# Reading a minibinder's interface with an Actinoplanes carboxypeptidase family protein

The target is a carboxypeptidase family protein from Actinoplanes, possibly just one domain of it: MARPLTPPTQRAGRVVDTSGRPVPYAIVVIVSGSVPMPEIALRTDADGRFGLRLPPGIFTLRAHGPDGSGDTAVEAGTAGDEIVITITPQTVAEGE

The starting binder has 94 residues: SEKEEALEIIEQLKDYVKRLMKKFKNRPIKNEILKHFYKWLEDVADDVEEHGVSLDNAKQLRAIIEILMQIDPEGSKELKELRRRVRRLIKENQ

Folding the sequences together gives this model.
């Protein structure tokens, strides 16, 4: 059968610190992508988890948490592993 | 009161976010982030109105302020004062 166009699929993600601990109340945004995306900001839940729908493409996601921020690249279009964004301490690293 | 203090802090944060939305009116991604913060502040205000100040809602205010400092370093003076007031609320609710 003809292969259908790949629709946006739900992807699960989590935001962690450098120790792997979850970061609740982080803000996740799509910073750039190979296709235009809706302007959506997401807040992680108490376990540091978020979900979003991504069409096929390559995207840069950014998470902002209380102690810093982090970026990750995501390839979407098929089922994939859970997205993990690691926040590094920018305020601490810059001396507050 | 503690409740009145928290609601005042929230109103000042909402006003601050509104000023940033005007500053970044031509930046759709930044504006979407700021709209999210405004809605978040409304939710925290509703929680404080209904239940009073709790450790949880005060920690949410601290998180909002810390993230805003990363997004808008130029506003850090105003945000640092608000953070000091929120840290006091947290200390009083531990």
């Amino acid at each position: 059968m003809a292969r259908p166009l790949t629709p946006p699929t739900q992807r699960a993600g989590r935001v962690v610190d450098t120790s792997g601990r979850p970061v609740p109340y982080a803000i996740v945004v799509i910073v750039s992508g190979s296709v235009p995306m809706p302007e959506i900001a997401l807040r992680t839940d108490a376990d540091g988890r978020f979900g979003l729908r991504l069409p096929p493409g390559i995207f840069t996601l950014r998470a902002h948490g209380p102690d810093g921020s982090g970026d990750t690249a995501v390839e979407a279009g098929t089922a994939g592993d859970e997205i993990v964004i690691t926040i590094t301490p920018q305020t601490v690293a810059e001396g507050e | 009161s503690e409740k009145e203090e928290a609601l005042e802090i929230i109103e000042q944060l909402k006003d601050y976010v509104k000023r940033l939305m005007k500053k970044f009116k031509n930046r759709p991604i930044k504006n979407e982030i700021l709209k999210h913060f405004y809605k978040w502040l409304e939710d925290v205000a509703d929680d404080v109105e209904e239940h009073g100040v709790s450790l949880d809602n005060a920690k949410q205010l601290r998180a909002i302020i810390e993230i805003l400092m990363q997004i808008d370093p130029e506003g850090s003076k105003e945000l640092k004062e608000l953070r000091r007031r929120v840290r006091r609320l947290i200390k009083e609710n531990q």

The site combines target strands, carrying Ile27, Val29, Ala41, Arg43 and His64, with loops carrying Tyr25, Glu39 and Pro66. The binder faces it with helix 2 (including positions 28 to 43) and helix 3 (including 56 to 70). Each mutant is made from the best design so far, called the parent.

All structures here are modeled, so every effect on binding is a prediction, not a measurement.

## Phe37Tyr and Gln60Tyr

Problem: What is your verdict on Phe37Tyr with Gln60Tyr: a help, a hindrance, or neither?

Solution: A large predicted hindrance. In the parent, Phe37 rests on target Ile27 and Gln60 on target Tyr25. The mutant has no reliable placement, and either the added hydroxyl at 37 or the bulk at 60 could be responsible.

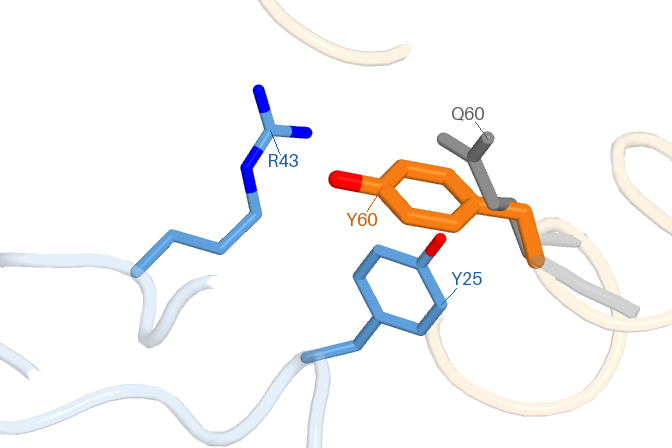
Gln60Tyr on the parent's pose near target Tyr25 and Arg43, with the old side chain gray, the new one orange and target residues blue. The close-ups each come from a single predicted structure, whose polar contacts are dashed; only those that persist from model to model count as bonds in the text.

## Gln60Ser

Problem: How would you describe the impact of Gln60Ser on binding?

Solution: Strongly negative, the model predicts. No convincing complex forms. Serine is probably too short to cover target Tyr25 as glutamine does.

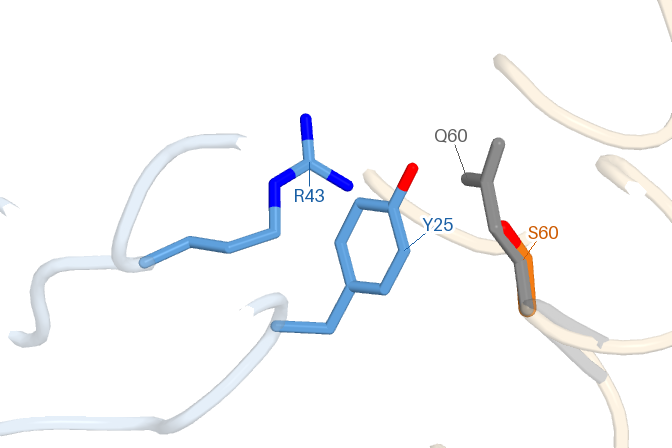
Gln60Ser on the parent's pose, near target Tyr25 and Arg43.

## Glu32Trp and Ile67Gln

Problem: State how Glu32Trp with Ile67Gln alters the interaction.

Solution: The predicted interaction is greatly diminished, and the pose is uncertain. The binder's Glu32 lies against target Glu39 and Ile40, and its Ile67 against target His64 and Gly65. Either a bulky ring or a polar amide might disrupt that packing.

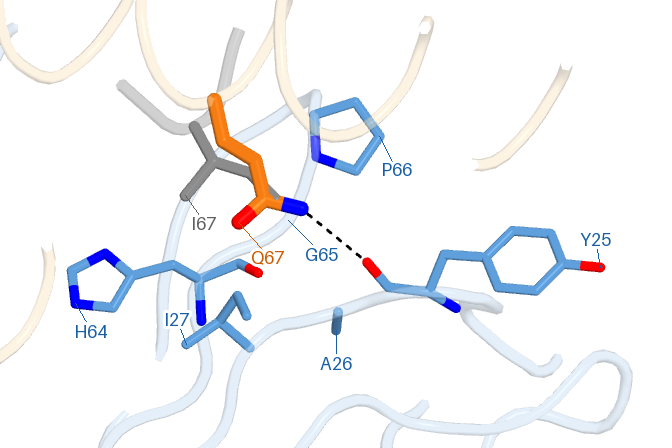
Ile67Gln near target Ile27, His64 and Gly65.

## Pro28Ile

Problem: Would Pro28Ile bind less well than the parent?

Solution: Yes, far less well in the prediction, with no dependable pose. The binder's Pro28 touches only target Glu39, which hardly explains so large a loss. Proline's rigid backbone may help shape helix 2.

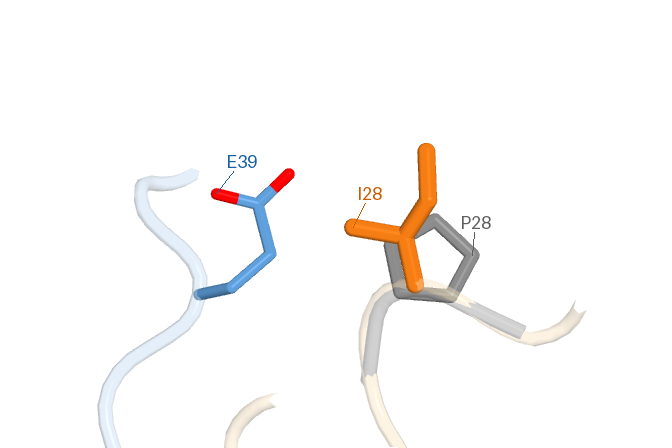
Pro28Ile on the parent's pose, near target Glu39.

## Asp43Asn and Asp56Asn

Problem: Do Asp43Asn and Asp56Asn make a better or a worse binder?

Solution: A much worse one, as modeled, with no settled placement. The binder's Asp43 only grazes target Arg43, while its Asp56 hydrogen-bonds to target Tyr25. Both lose their charge, and an amide may accept that bond less well.

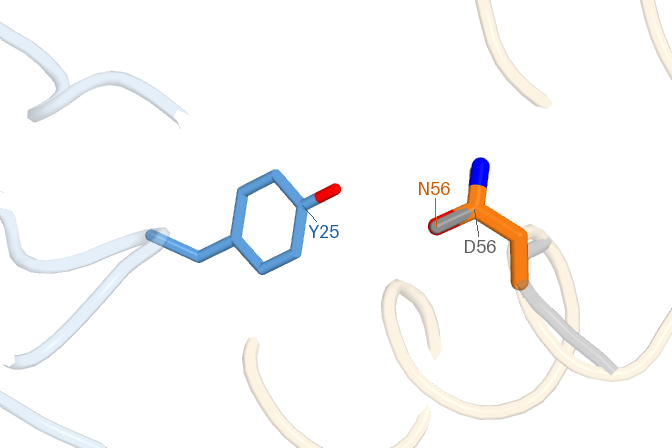
Asp56Asn on the parent's pose, near target Tyr25.

## Asp56Glu and Glu66Lys

Problem: Are Asp56Glu and Glu66Lys together a help, a hindrance, or neither?

Solution: A predicted hindrance. One edit lengthens the acid bonded to target Tyr25, and the other reverses the charge beside target Pro66. The pose is unreliable, and we cannot separate their effects.

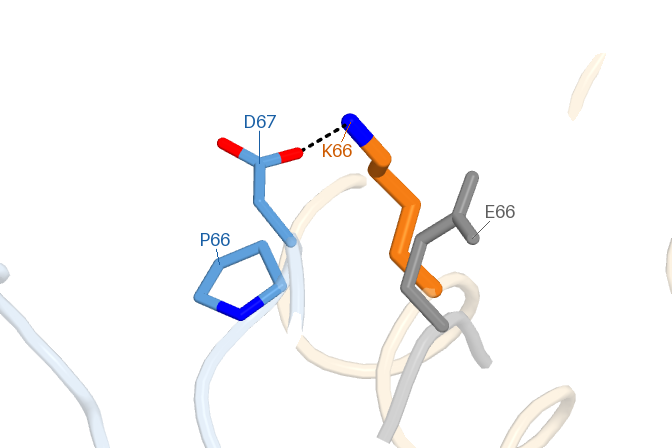
Glu66Lys near target Pro66 and Asp67.

## Trp40Met

Problem: How would you describe the impact of Trp40Met?

Solution: Very negative for predicted binding. The binder's Trp40 spans target Tyr25, Ile27 and Arg43. Methionine yields no trustworthy pose, presumably because a thin, flexible chain cannot replace a broad ring.

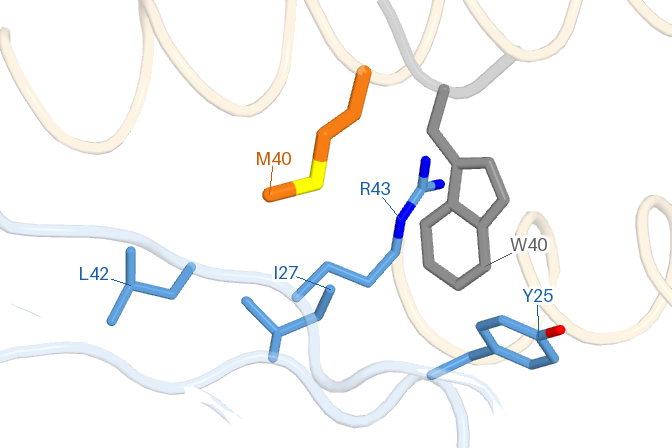
Trp40Met near target Tyr25, Ile27 and Arg43.

## Asp43Thr

Problem: State how Asp43Thr alters the interaction.

Solution: It leaves the predicted interaction about the same. Aspartate's glancing contact with target Arg43 disappears, as does binder Glu32's packing on target Ile40. Neither seems essential here, and the parent is retained.

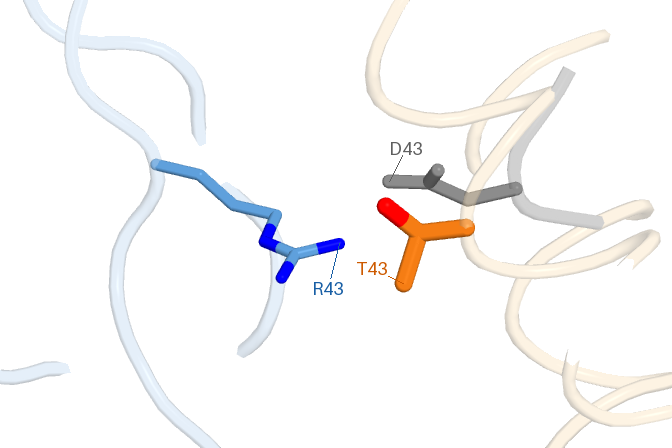
Asp43Thr near target Arg43.

## Glu32Thr and Phe37Ala

Problem: Would Glu32Thr with Phe37Ala bind less well than the parent?

Solution: No, it is predicted to bind better. Glu32 packs on target Glu39 and Ile40; Thr32 keeps the Glu39 contact and adds a hydrogen bond to it, plausibly also relieving repulsion between two acids. Ala37 gives up the contact with target Ile27.

Elsewhere, binder Ile33 gains target His64, and binder Lys35 forms a salt bridge with target Glu39. We cannot divide the credit, and both edits enter the new parent.

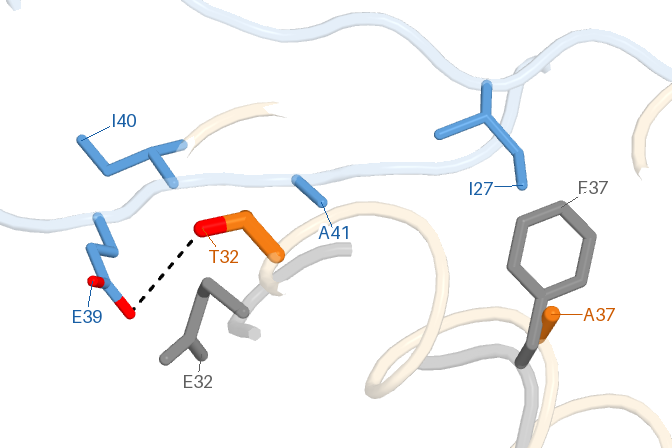
Glu32Thr and Phe37Ala near target Ile27, Glu39 and Ile40.

## Asp43Ile and Gln60Met

Problem: Would you judge Asp43Ile with Gln60Met a better or a worse binder?

Solution: Much worse, by prediction, with no clear pose. In this parent, Asp43 forms a salt bridge with target Arg43, which isoleucine cannot make. Methionine also removes the amide beside target Tyr25, so either edit could matter.

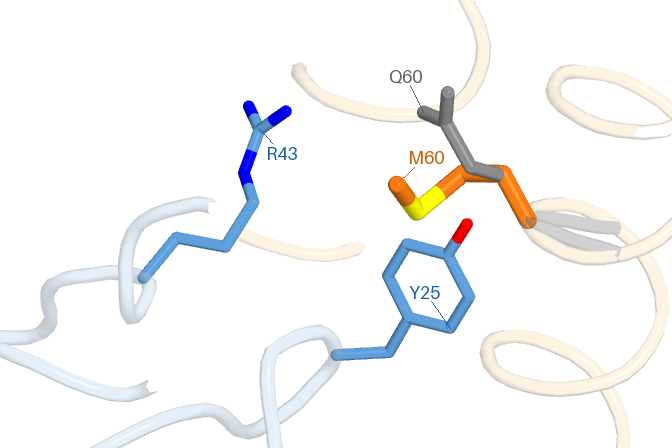
Gln60Met on the parent's pose, near target Tyr25 and Arg43.

## Ile33Ala and Pro73Phe

Problem: Your verdict on Ile33Ala with Pro73Phe: help, hindrance, or neither?

Solution: A severe predicted hindrance, leaving the placement in doubt. Alanine may be too small to replace Ile33 against target His64. The binder's Pro73 has no lasting target contact, but replacing it could disturb its loop.

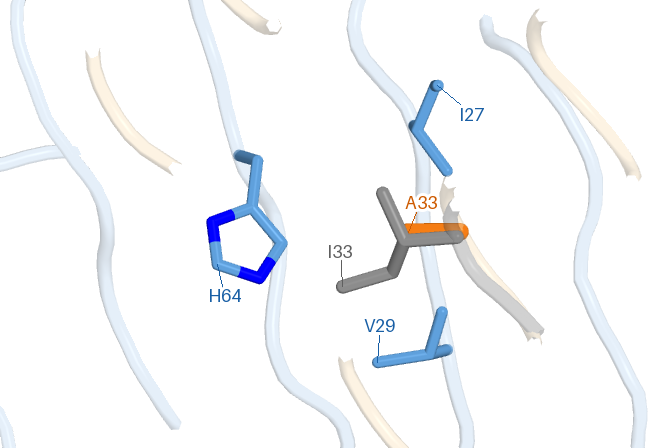
Ile33Ala near target Ile27, Val29 and His64.

## Ile67Tyr

Problem: How would you describe the impact of Ile67Tyr on binding?

Solution: Sharply negative in the model, which finds no secure pose. The binder's Ile67 now nestles against target Ile27 and His64, a space that probably suits a branched aliphatic chain better than a ring.

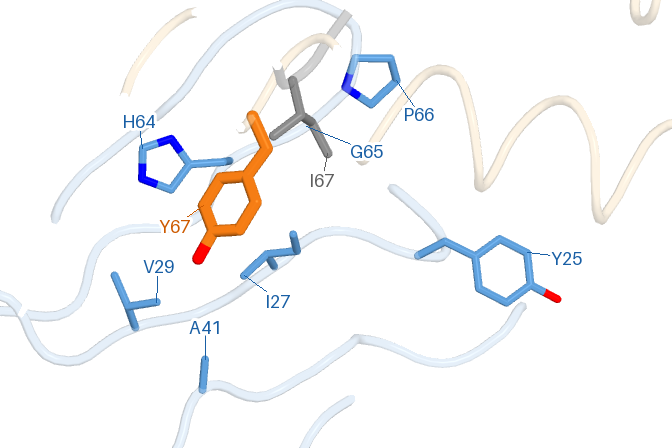
Ile67Tyr near target Ile27, His64 and Gly65.

## Asp56Ile

Problem: State how Asp56Ile alters the interaction.

Solution: The predicted interaction is much diminished, and the pose unresolved. Isoleucine cannot hydrogen-bond to target Tyr25. Together with the earlier asparagine and glutamate mutants, this suggests a preference for a short acid.

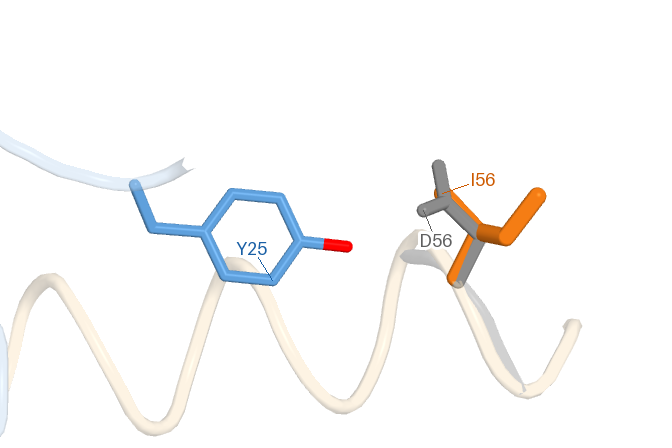
Asp56Ile on the parent's pose, near target Tyr25.

## Lys59Leu and Ala63Asp

Problem: Would Lys59Leu with Ala63Asp bind less well than the parent?

Solution: Yes, far less well, as computed, with no reliable placement. The binder's Lys59 just brushes target Tyr25, while its Ala63 packs against that ring. Burying a charge there may be costly, though the leucine could contribute.

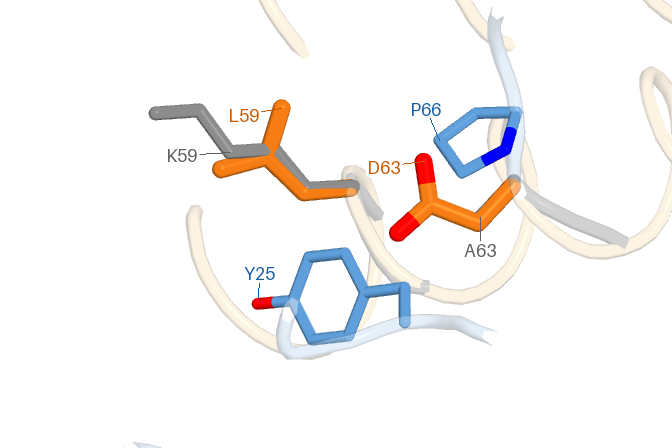
Lys59Leu and Ala63Asp on the parent's pose, near target Tyr25 and Pro66.

## Gln70Met

Problem: Does Gln70Met make a better or a worse binder?

Solution: A far worse predicted binder. Gln70 hydrogen-bonds to the backbone of target Gly65 and touches target Gly68. Methionine packs on target Pro66 and Gly68 but loses the bond, and packing apparently cannot compensate.

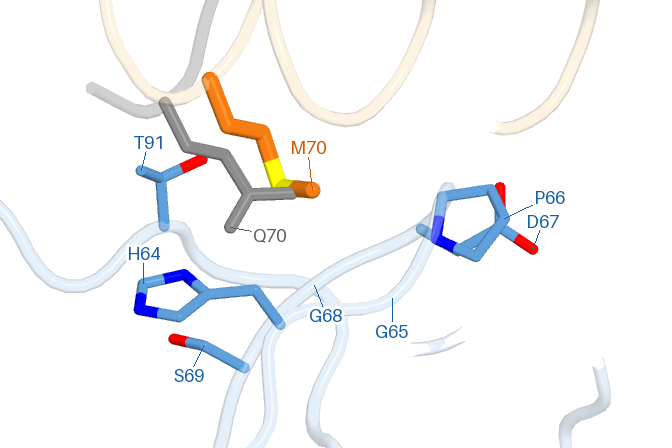
Gln70Met near target Gly65, Pro66 and Gly68.

## Pro28Ser and Ile67Phe

Problem: Is Pro28Ser with Ile67Phe a help, a hindrance, or neither?

Solution: A major predicted hindrance, with no credible pose. The binder's Pro28 no longer holds a target contact, but could still matter structurally. Phenylalanine again puts a ring where isoleucine meets target Ile27 and His64.

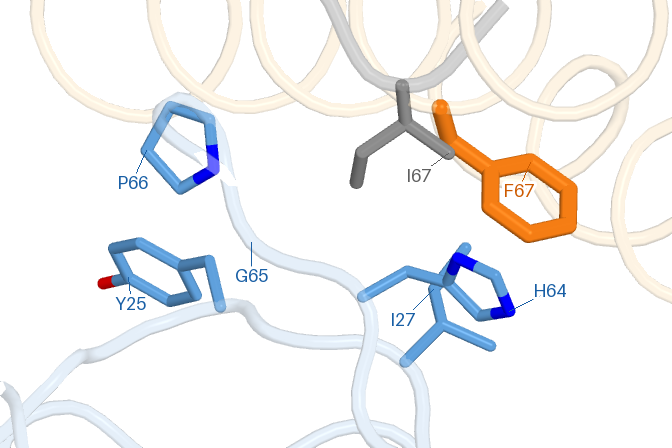
Ile67Phe near target Ile27 and His64.

## Ile67Phe

Problem: How would you describe the impact of Ile67Phe alone?

Solution: Strongly negative for predicted binding, again without a firm pose. This edit alone could therefore account for the previous loss. Since phenylalanine lacks tyrosine's hydroxyl, ring size or shape is the likely trouble against target Ile27 and His64.

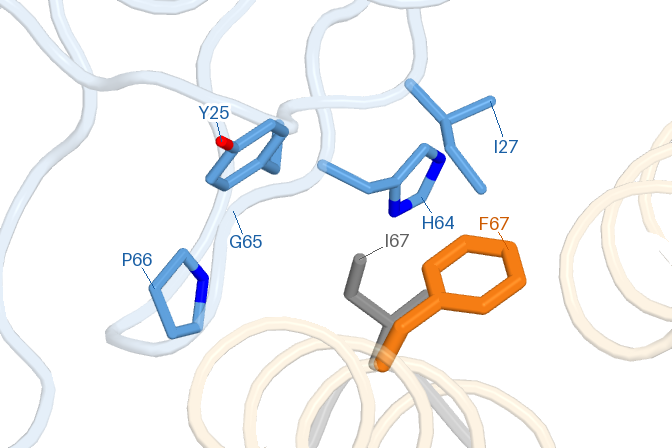
Ile67Phe near target Ile27, His64 and Gly65.

## His36Gln

Problem: State how His36Gln alters the interaction.

Solution: The predicted interaction is enhanced. His36 packs on target Ile27, Ala41 and Leu42. Glutamine keeps the first two, trades Leu42 for target Arg43, and hydrogen-bonds to the Ala41 backbone. Its flexible amide probably reaches this strand more easily than a ring can.

Meanwhile, binder Thr32 gains target Ile40, and binder Ile33 shifts from target His64 to Ile27. This mutant becomes the parent.

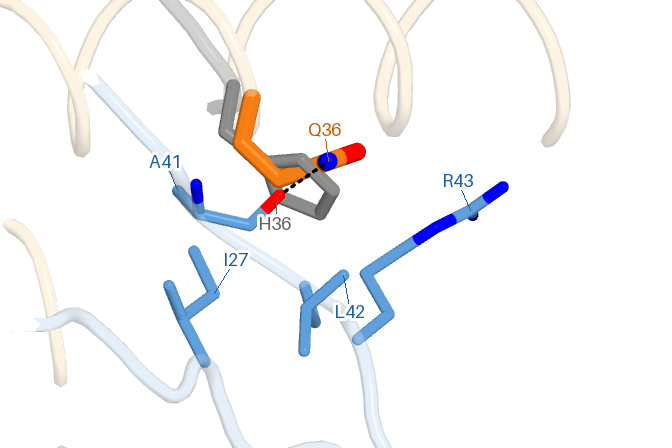
His36Gln near target Ile27, Ala41, Leu42 and Arg43.

## Ala63Ile and Glu66Arg

Problem: Would Ala63Ile with Glu66Arg bind less well than the parent?

Solution: No, the model has it binding better. Ile63 meets target Tyr25 and Pro66, as alanine does, but offers more nonpolar surface. Arg66 keeps glutamate's packing on target Pro66, adding a hydrogen bond to its backbone and a salt bridge with target Asp67. The earlier lysine came with Asp56Glu, so that loss need not mean positive charge is unwelcome here.

Binder Ile33 regains target His64, and binder Gln36 swaps target Arg43 for Leu42. Binder Gln70 loses a hydrogen bond to target His64, and binder Lys39 comes close to the like-charged target Arg43. Neither edit is tested alone, and both are kept.

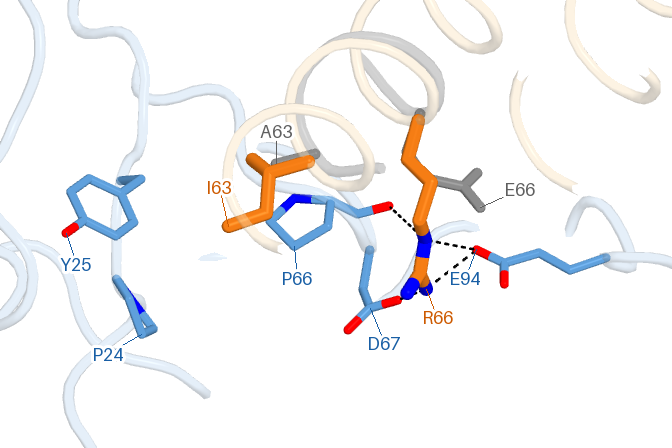
Ala63Ile and Glu66Arg near target Tyr25, Pro66 and Asp67.

## The resulting design

The best design carries Glu32Thr, His36Gln, Phe37Ala, Ala63Ile and Glu66Arg. It is predicted to bind far better than the start, with a confidently modeled interface.

Its sequence is: SEKEEALEIIEQLKDYVKRLMKKFKNRPIKNTILKQAYKWLEDVADDVEEHGVSLDNAKQLRIIIRILMQIDPEGSKELKELRRRVRRLIKENQ

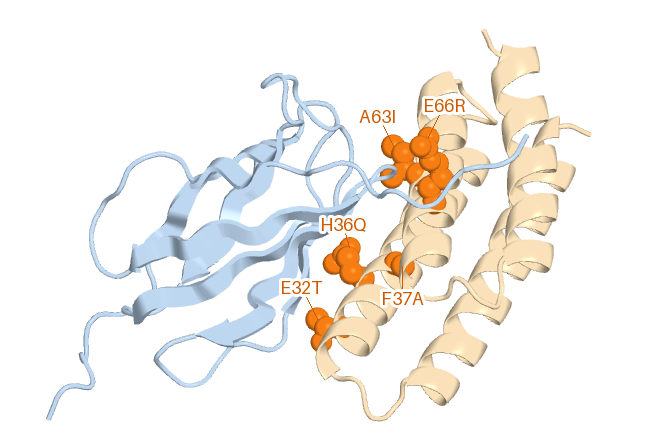
The final complex, with the target pale blue, the binder pale orange and the changed side chains as orange spheres.

## What this target wants

The predictions favor a nonpolar center, with binder Trp40 across target Tyr25, Ile27 and Arg43, and binder Ile33 and Ile67 against target Ile27 and His64. Target Tyr25 also appears to want a short acid at binder position 56, glutamine at 60 and a nonpolar chain at 63.

Around that center, they favor polar groups that reach the target's backbone: Gln36 to target Ala41, Gln70 to target Gly65 and Pro66, and Arg66 to target Pro66. Opposite charges pair binder Arg66 with target Asp67, and binder Asp43 with target Arg43. Thr32 and Ala37 are favored as a pair, as are Ile63 and Arg66.

They disfavor aromatic rings at binder position 67, slimming Trp40, shortening Gln60, exchanging Pro28 for isoleucine, and giving up the hydrogen bonds of Asp56 or Gln70 for nonpolar side chains.